# Refining a nanobody against a peptide deformylase-like protein

The target is a peptide deformylase-like protein from Bradyrhizobium diazoefficiens.

Target sequence: MVGACMTIRPLVRYPDRRLAIPARPVTAFDDELRELAADLLDTMRAAPGIGITAPHIGVPLRVVVLELDAKDGARTYVNPEITWASPEMIMHREGSVSMPGVNDEVQRHARVRISYWDLDGTMQTEDSEALRAVCHQHEIDQLDGMFWIQRLSRLKRERLVKKFEKMSRG

Starting nanobody, numbered sequentially along the chain: EVQLVESGGGVVQPGGSLRLSCAASGFTDDLSIMAWYRQAAGIERELIASITFGGRIYYVDSVKGRFTISRDNSENTMYLQMNSLRAEDTGLYYCARYEGLWGGEVYWGQGTLVTVSS

This is the structural model for those sequences.
């Protein structure tokens, strides 16, 4: 790794309407895509967070970066899709880099299979479970324009939004 | 009840070293991001380093190569090894713990003072 300059992009903040717009597929696997992925990684790390999508920085493309731990490192998922999901469900506490300061438990499938393209445009598959499976579902929802609080019950969502609004007014 | 307790601050000469600790207790979710923030006089608190449960580490440029963050998940303790300290490193150092892995609710310690002076 060369000592490249970090680029921290501004995060889109809830309730910005861009969080509700489905992202478009990537069609060109070029240097601009690689630069976008690098910017996403830098932005995610500085937030901090373990996952980020291009829509979180206002770019309406289907690109996700995850980095859950040091051993597995960062991975970029271009045009990811869930191709199978387990019948078993788990609860996991979630939040968003776009809605700092609040979180709640969200129900997700315990295991998923993902198809995606890497930065070279090569098709890949990944079987995931536990936290990684939760992350995939969370971020793919965001690519579909579904912000994570939409997975909460109406009552929990209303309460959490009020909490966030109070914190934002200071 | 949750608590974050920092220790290890003190007075040190330029070029010296200090090791900060942050002990966390009362948290029910181990899947957290822990971080060190620094506040110098007249400046807002700034993130300087973070580490996830899985060992992923981030540093701001001003401390890269001089500071090392680590955590011991079995002791629920985070550390900051500070080497080659400079006068501009003087400040109040805060431990932070993000509940949730997407920048959720953050808890703060009381801070530990680091003074670098000759």
């Amino acid at each position: 790794m060369v000592g490249a300059c970090m680029t921290i992009r501004p995060l889109v903040r809830y309730p910005d309407r861009r969080l509700a717009i489905p992202a478009r597929p990537v069609t060109a696997f070029d240097d601009e895509l690689r630069e976008l992925a690098a910017d996403l990684l830098d932005t995610m790390r500085a937030a901090p967070g373990i996952g980020i999508t291009a829509p979180h920085i206002g770019v309406p493309l289907r690109v996700v970066v995850l980095e859950l731990d040091a051993k597995d490192g960062a991975r970029t998922y271009v045009n990811p899709e869930i191709t199978w999901a387990s019948p078993e469900m788990i609860m996991h506490r979630e939040g968003s880099v776009s809605m700092p300061g609040v979180n709640d438990e969200v129900q997700r499938h315990a295991r998923v299979r993902i198809s995606y393209w890497d930065l070279d445009g090569t098709m890949q598959t990944e079987d995931s479970e536990a936290l990684r499976a939760v992350c995939h579902q969370h971020e793919i929802d965001q690519l579909d324009g579904m912000f994570w609080i939409q997975r909460l019950s109406r009552l929990k969502r209303e309460r959490l939004v009020k909490k966030f609004e109070k914190m934002s007014r200071g | 009840e949750v608590q974050l307790v920092e220790s290890g601050g003190g007075v040190v000469q330029p070029g010296g070293s200090l090791r900060l600790s942050c002990a966390a207790s009362g948290f029910t979710d181990d899947l957290s991001i822990m971080a060190w923030y620094r506040q110098a006089a007249g400046i807002e608190r700034e993130l300087i380093a973070s580490i996830t449960f899985g060992g992923r580490i981030y540093y701001v440029d001003s401390v890269k190569g001089r500071f090392t963050i680590s955590r011991d998940n079995s002791e629920n303790t985070m550390y900051l090894q500070m080497n080659s300290l400079r006068a501009e490193d003087t400040g109040l150092y805060y431990c932070a713990r993000y509940e949730g892995l997407w920048g959720g609710e953050v808890y703060w310690g009381q801070g530990t003072l680091v003074t670098v002076s000759s």

All structures here are modeled, so every effect on binding is a prediction rather than a measurement.

## G54P/Y59L

With G54P/Y59L, the binder's predicted hold on the target loosens. In CDR2, Gly54 forms a backbone hydrogen bond with target Ala70, whereas proline only grazes target Leu68. Leu59 loses tyrosine's faint contact with target Met6. Proline's rigid backbone may suit this loop poorly, though either substitution could be responsible. The starting design remains the template, the best design so far, on which each candidate is built and against which it is judged.

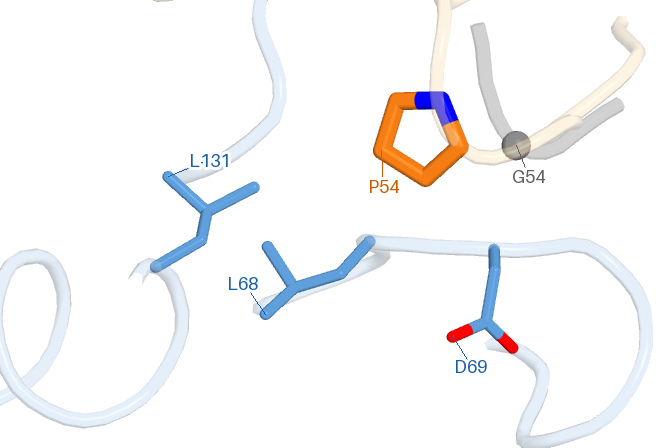
G54P near target Leu68, Asp69 and Leu131, with the old side chain gray, the new one orange and target residues blue. Each close-up shows one of several predicted models, with close polar atoms joined by dashes; only those that persist from model to model count as bonds in the text.

## W102L

When W102L is introduced, the modeled complex is tighter. In CDR3, Trp102 lies against target Ile50, Cys135, His138 and the Glu94–Ser96 stretch, and hydrogen-bonds to Glu139. Leucine gives up that bond but keeps the first three contacts, adding target Gly51 and a backbone bond to Ser96.

Next door, binder Leu101 trades its backbone bond with target Ile50 for bonds with Arg93 and Gly95. The smaller side chain may let the loop settle more comfortably. This candidate becomes the template.

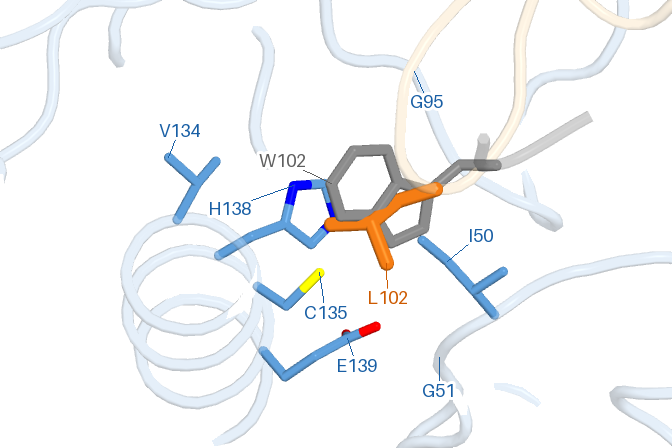
W102L among target Ile50, Gly51, Cys135, His138 and Glu139.

## L101D

L101D weakens predicted binding. The binder's Leu101 rests on a hydrophobic patch of target Ile50, Leu131, Val134 and Cys135. Aspartate gains a hydrogen bond to target His92 but retains only Leu131 from that patch. The new bond probably cannot repay the lost packing and the cost of placing a charge in nonpolar surroundings.

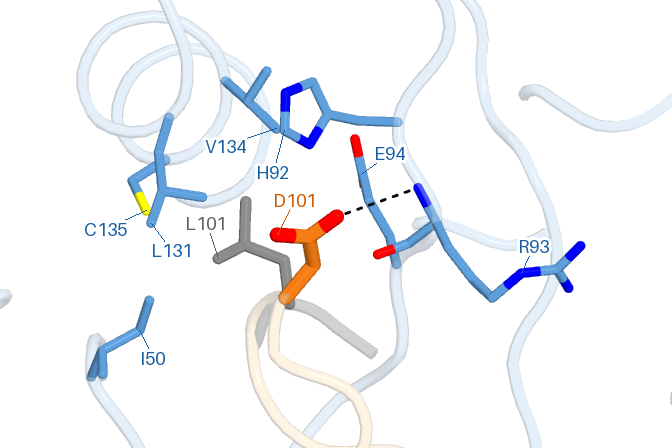
L101D near target Ile50, His92, Leu131 and Val134.

## L101F

The L101F candidate has lower predicted affinity than the template. Phenylalanine still meets target Ile50 and Cys135 and reaches Glu94, but loses Leu131, Val134 and the backbone bond to Gly95. Hydrophobicity alone seems insufficient: branched leucine appears to fit better than a flat ring, and it stays.

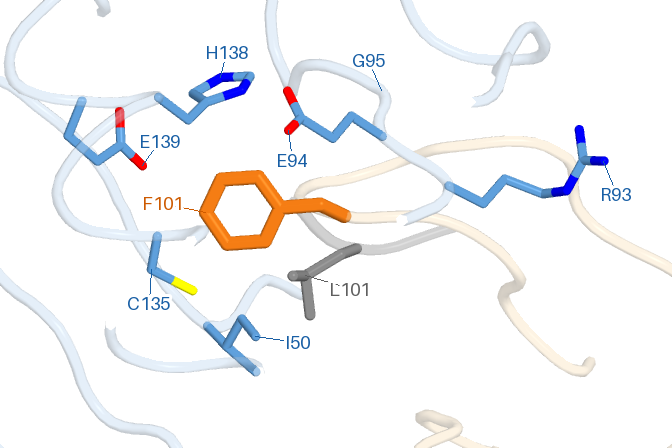
L101F near target Ile50, Glu94, Gly95 and Cys135.

## D29Y/G103Q

According to the model, D29Y/G103Q likely enhances binding. In CDR1, Asp29 has no lasting partner, while tyrosine leans on target Arg93. In CDR3, Gly103 only skims the surface, while glutamine hydrogen-bonds to the backbone of target Ala47 and Pro48 and touches Pro100.

Binder Glu99 also gains a salt bridge to target Arg93, although binder Leu102 loses its backbone bond to target Val97. Both substitutions plausibly help, and both enter the template.

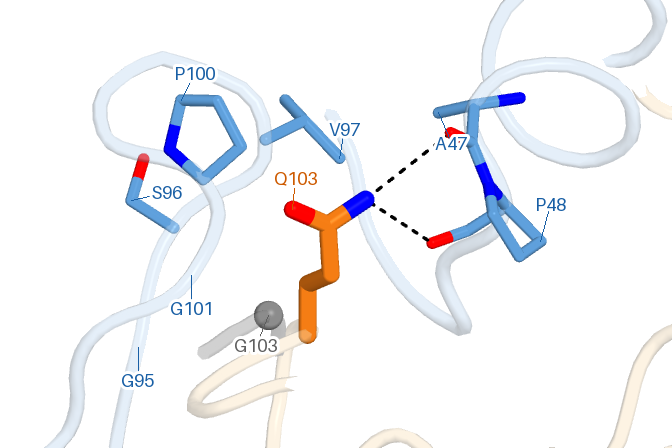
G103Q beside target Ala47, Pro48 and Pro100.

## T28E/G104D

With T28E/G104D, the computed hold on the target loosens sharply. In the template, binder Thr28 brushes target Arg93, and binder Gly104 shares a backbone hydrogen bond with target Gly101. The candidate cannot be placed reliably, so there are no new contacts to explain the loss or assign it to either substitution.

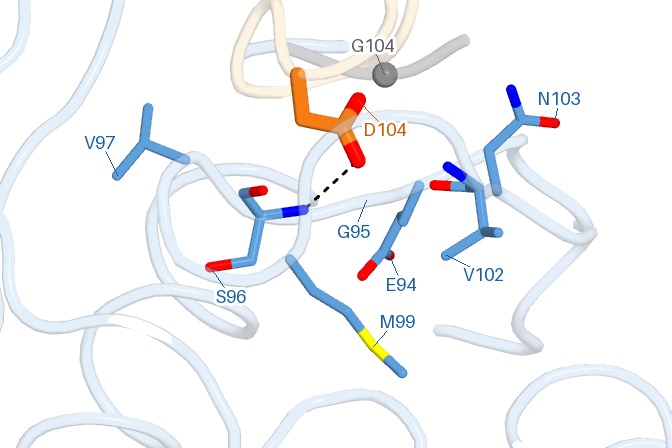
G104D near target Ser96, Val97, Val102 and Asn103.

## I57T/Q103G

Once I57T/Q103G is introduced, the predicted complex is weaker. Binder position 57 makes no lasting contact with either side chain. Glycine at 103 gives up the bonds to target Ala47 and Pro48 and the contact with Pro100, even as neighboring binder residues regain some contacts. This suggests that Gln103 is useful, though an indirect effect of I57T remains possible.

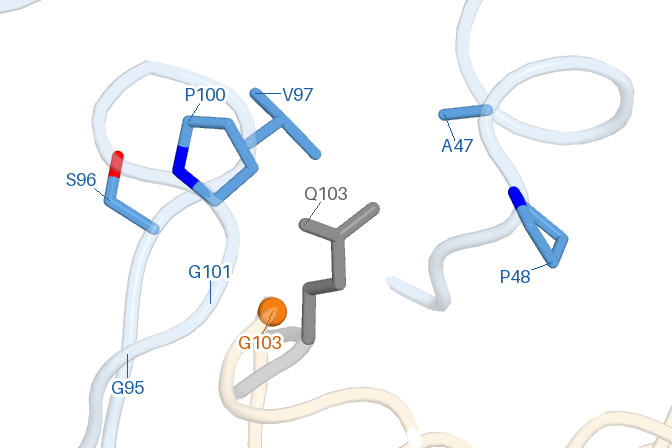
Q103G near target Ala47, Pro48, Ser96 and Pro100.

## L102S/G104H

L102S/G104H greatly weakens predicted binding, and no dependable arrangement of the complex emerges. Small, polar serine would probably sacrifice leucine's packing against target Ile50, Cys135 and His138, while histidine could crowd the backbone bond to target Gly101. The two effects cannot be separated here.

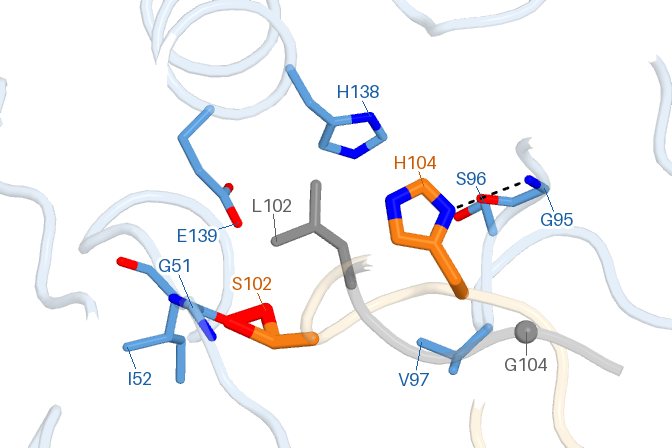
L102S/G104H near target Gly51, Ser96, Val97 and His138.

## L101F/L102W

For L101F/L102W, expected affinity is far below the template's. Binder Phe101 still finds the hydrophobic patch but lacks leucine's backbone bonds to target Arg93 and Gly95. Trp102 hydrogen-bonds to target Gly51 and Glu139, while binder Gln103 loses its bond to target Pro48. Adjacent aromatic rings may push the loop out of its preferred alignment despite plentiful contacts.

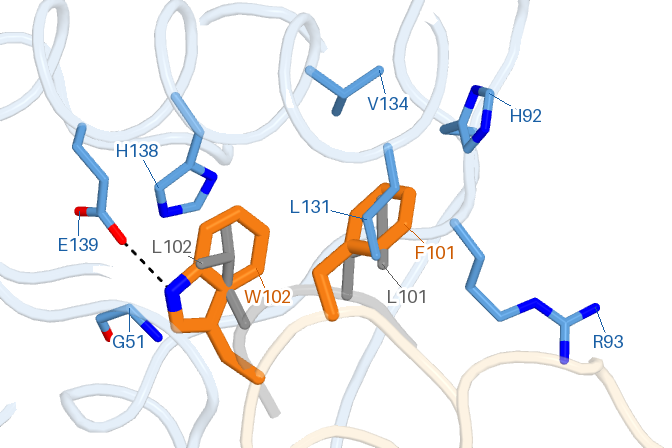
L101F/L102W among target Gly51, His92, Arg93, Leu131 and Glu139.

## S50H/L101W

The model suggests that S50H/L101W greatly diminishes binding. In the template, Ser50 of CDR2 lightly touches target Arg45 and Pro48, and Leu101 nestles against target His92, Leu131 and Val134. Both replacements are larger, so crowding is plausible, but the modeled placement is too uncertain to show it.

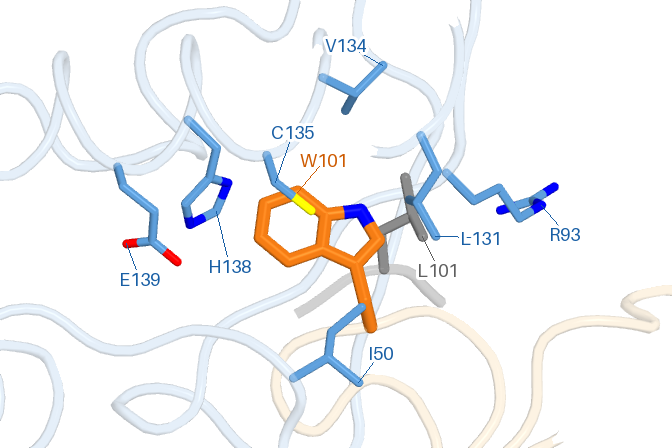
L101W near target Ile50, Leu131, Val134 and Cys135.

## L102W/Q103G

With L102W/Q103G, the binder's modeled grip loosens. Both positions return to their starting residues. Tryptophan regains its hydrogen bond to target Glu139 but loses leucine's packing with Ile50 and Gly51. Glycine bonds to target Pro48 through its backbone, yet leaves Ala47 and Pro100 behind. The template keeps its leucine and glutamine pair.

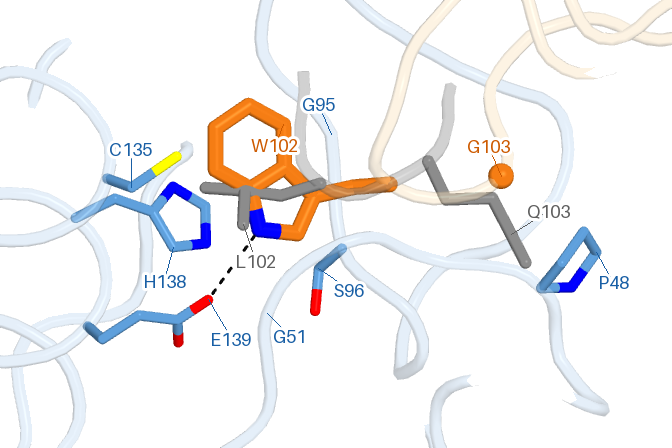
L102W/Q103G near target Pro48, Gly51, His138 and Glu139.

## G104V

When G104V is introduced, the computed complex is far weaker, with no reliable docked position. This lone substitution shows that binder position 104 is sensitive in its own right. Glycine's small size or backbone freedom probably permits the close approach to target Gly101, which would also fit the losses in the candidates carrying aspartate or histidine here.

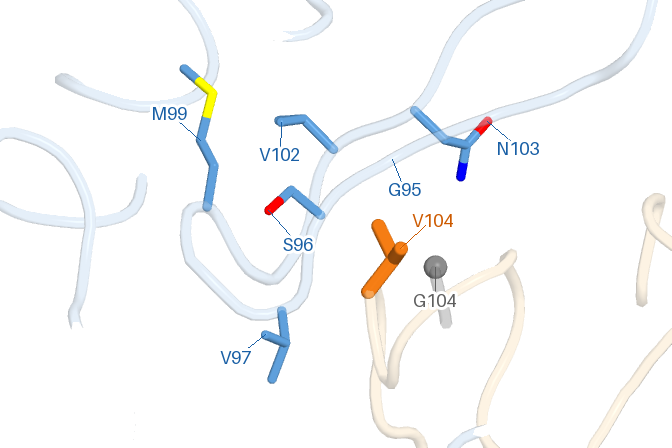
G104V near target Ser96, Val97, Met99 and Val102.

## L102W/Q103R

L102W/Q103R sharply weakens predicted binding. Arginine engages the same target residues as glutamine, namely Ala47, Pro48 and Pro100, and tryptophan again bonds to target Glu139. However, binder Leu101 swaps its backbone bonds with target Arg93 and Gly95 for a bond with Ile50. That reverses the shift seen with W102L and may signal a less favorable loop position.

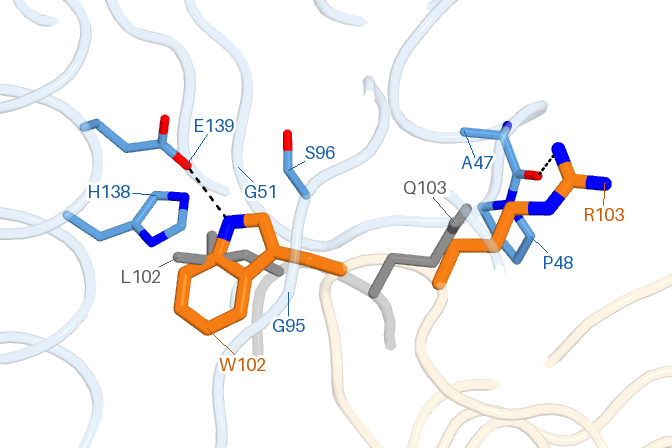
L102W/Q103R near target Ala47, Pro48, His138 and Glu139.

## G55I/E99D

The G55I/E99D candidate has much lower computed affinity than the template. In CDR3, Asp99 keeps the backbone bond to target Asn103 but loses the salt bridge to Arg93, presumably because it is shorter than glutamate. In CDR2, Ile55 presses on target Ala70, which glycine only grazed, and binder Gly54 loses its bond to that residue. Either disturbance could matter.

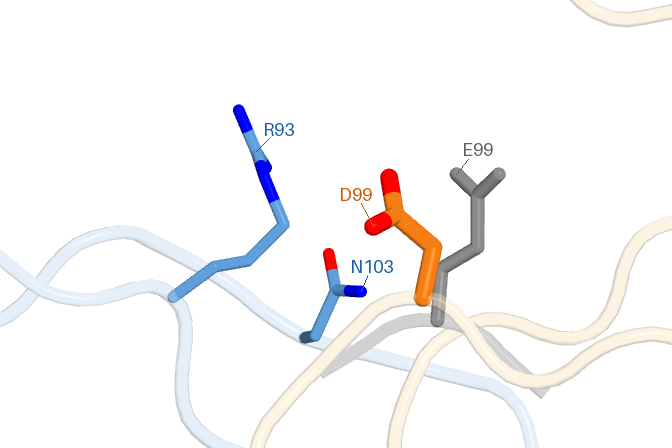
E99D beside target Arg93 and Asn103.

## Y98R

Going by the model, Y98R likely diminishes binding severely. The binder's Tyr98, in CDR3, lies against target Pro48, and aromatic rings generally pair well with proline. A flexible, charged arginine may be unable to supply that surface, though the candidate yields no trustworthy complex to inspect.

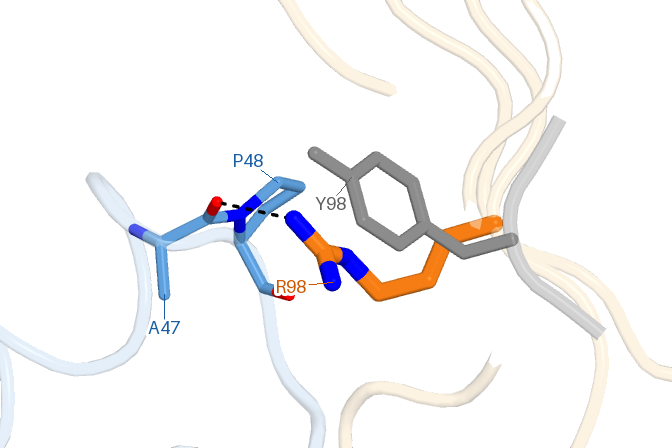
Y98R beside target Ala47 and Pro48.

## L31F/I33L

With L31F/I33L, the predicted hold on the target tightens. In CDR1, Phe31 keeps leucine's contact with target Leu131 and extends to His92. Leu33 covers target Pro48 and Gly49, as isoleucine did.

Elsewhere in the binder, Tyr29 gains packing with target His92, and Thr28 and Thr52 gain hydrogen bonds to target Arg93 and the Leu68 backbone, respectively, while binder Arg56 and Tyr58 shed some contact. Broader CDR1 coverage may explain the gain, but neither substitution is tested alone. Both join the template.

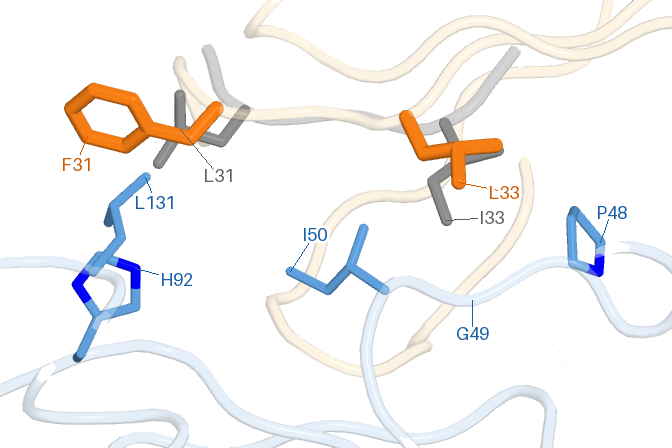
L31F/I33L near target Pro48, Gly49, His92 and Leu131.

## L33S/R56I

When L33S/R56I is introduced, the modeled complex is much weaker. Binder Ser33 no longer reaches target Pro48 and Gly49. In CDR2, Ile56 still touches target Glu67 and Ala70, but cannot form arginine's salt bridge to Glu67 and loses Asp69 and Gly73. Lost packing and lost charge pairing may both contribute.

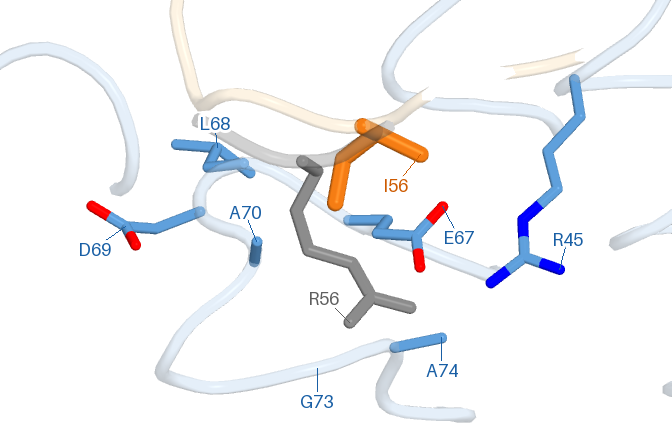
R56I near target Arg45, Glu67, Asp69 and Ala70.

## L33I/L102W

L33I/L102W strongly weakens predicted binding. Isoleucine preserves the contacts with target Pro48 and Gly49. Tryptophan bonds to target Glu139 but gives up Ile50 and the backbone bond to Ser96. Binder Tyr29 and Phe31 also lose packing with target His92 and Leu131, respectively. The result fits the earlier preference for leucine at 102, although L33I may share the cost. The template is unchanged.

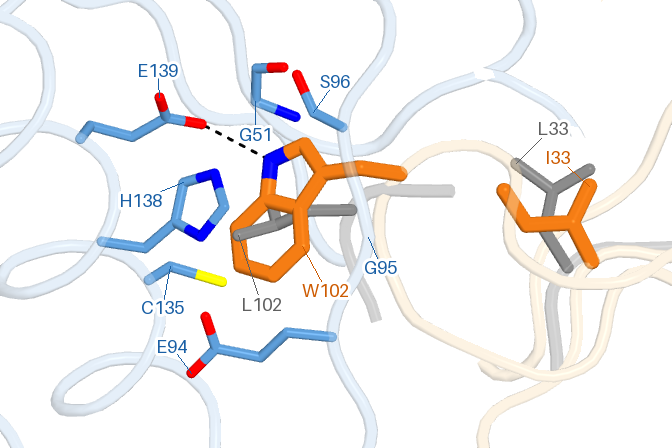
L33I/L102W, with target Gly51, Ser96, Cys135, His138 and Glu139.

## The final design

The best design overall carries D29Y/L31F/I33L/W102L/G103Q. It is predicted to bind far better than the starting nanobody, and its interface is modeled with confidence.

Final sequence: EVQLVESGGGVVQPGGSLRLSCAASGFTYDFSLMAWYRQAAGIERELIASITFGGRIYYVDSVKGRFTISRDNSENTMYLQMNSLRAEDTGLYYCARYEGLLQGEVYWGQGTLVTVSS

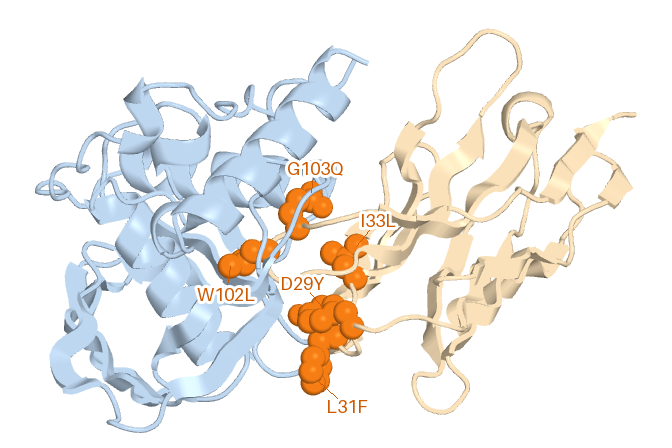
The final complex, with the target pale blue, the binder pale orange and side chains that differ from the start as orange spheres.

## What this target wants

The predictions favor a CDR3 that combines moderately sized side chains with backbone hydrogen bonds. Leucine at binder position 101 suits the patch around target Leu131 and Val134 better than aspartate or phenylalanine. Leucine at 102 outperforms tryptophan against target Ile50, Cys135 and His138. Glutamine at 103 appears useful for reaching the backbone of target Pro48, and 104 is best left as glycine.

Around that core, the models favor binder Tyr98 and a hydrophobic residue at 33 against target Pro48. Evidence from paired substitutions also supports aromatic residues at binder positions 29 and 31 near target His92, along with salt bridges from binder Glu99 to target Arg93 and from binder Arg56 to target Glu67.

The predictions argue against bulky rings at binder positions 101 and 102, a negative charge at 101, arginine at 98 and added side chains at 104. In this site, an extra side-chain hydrogen bond appears to be a poor trade for a well-fitted loop.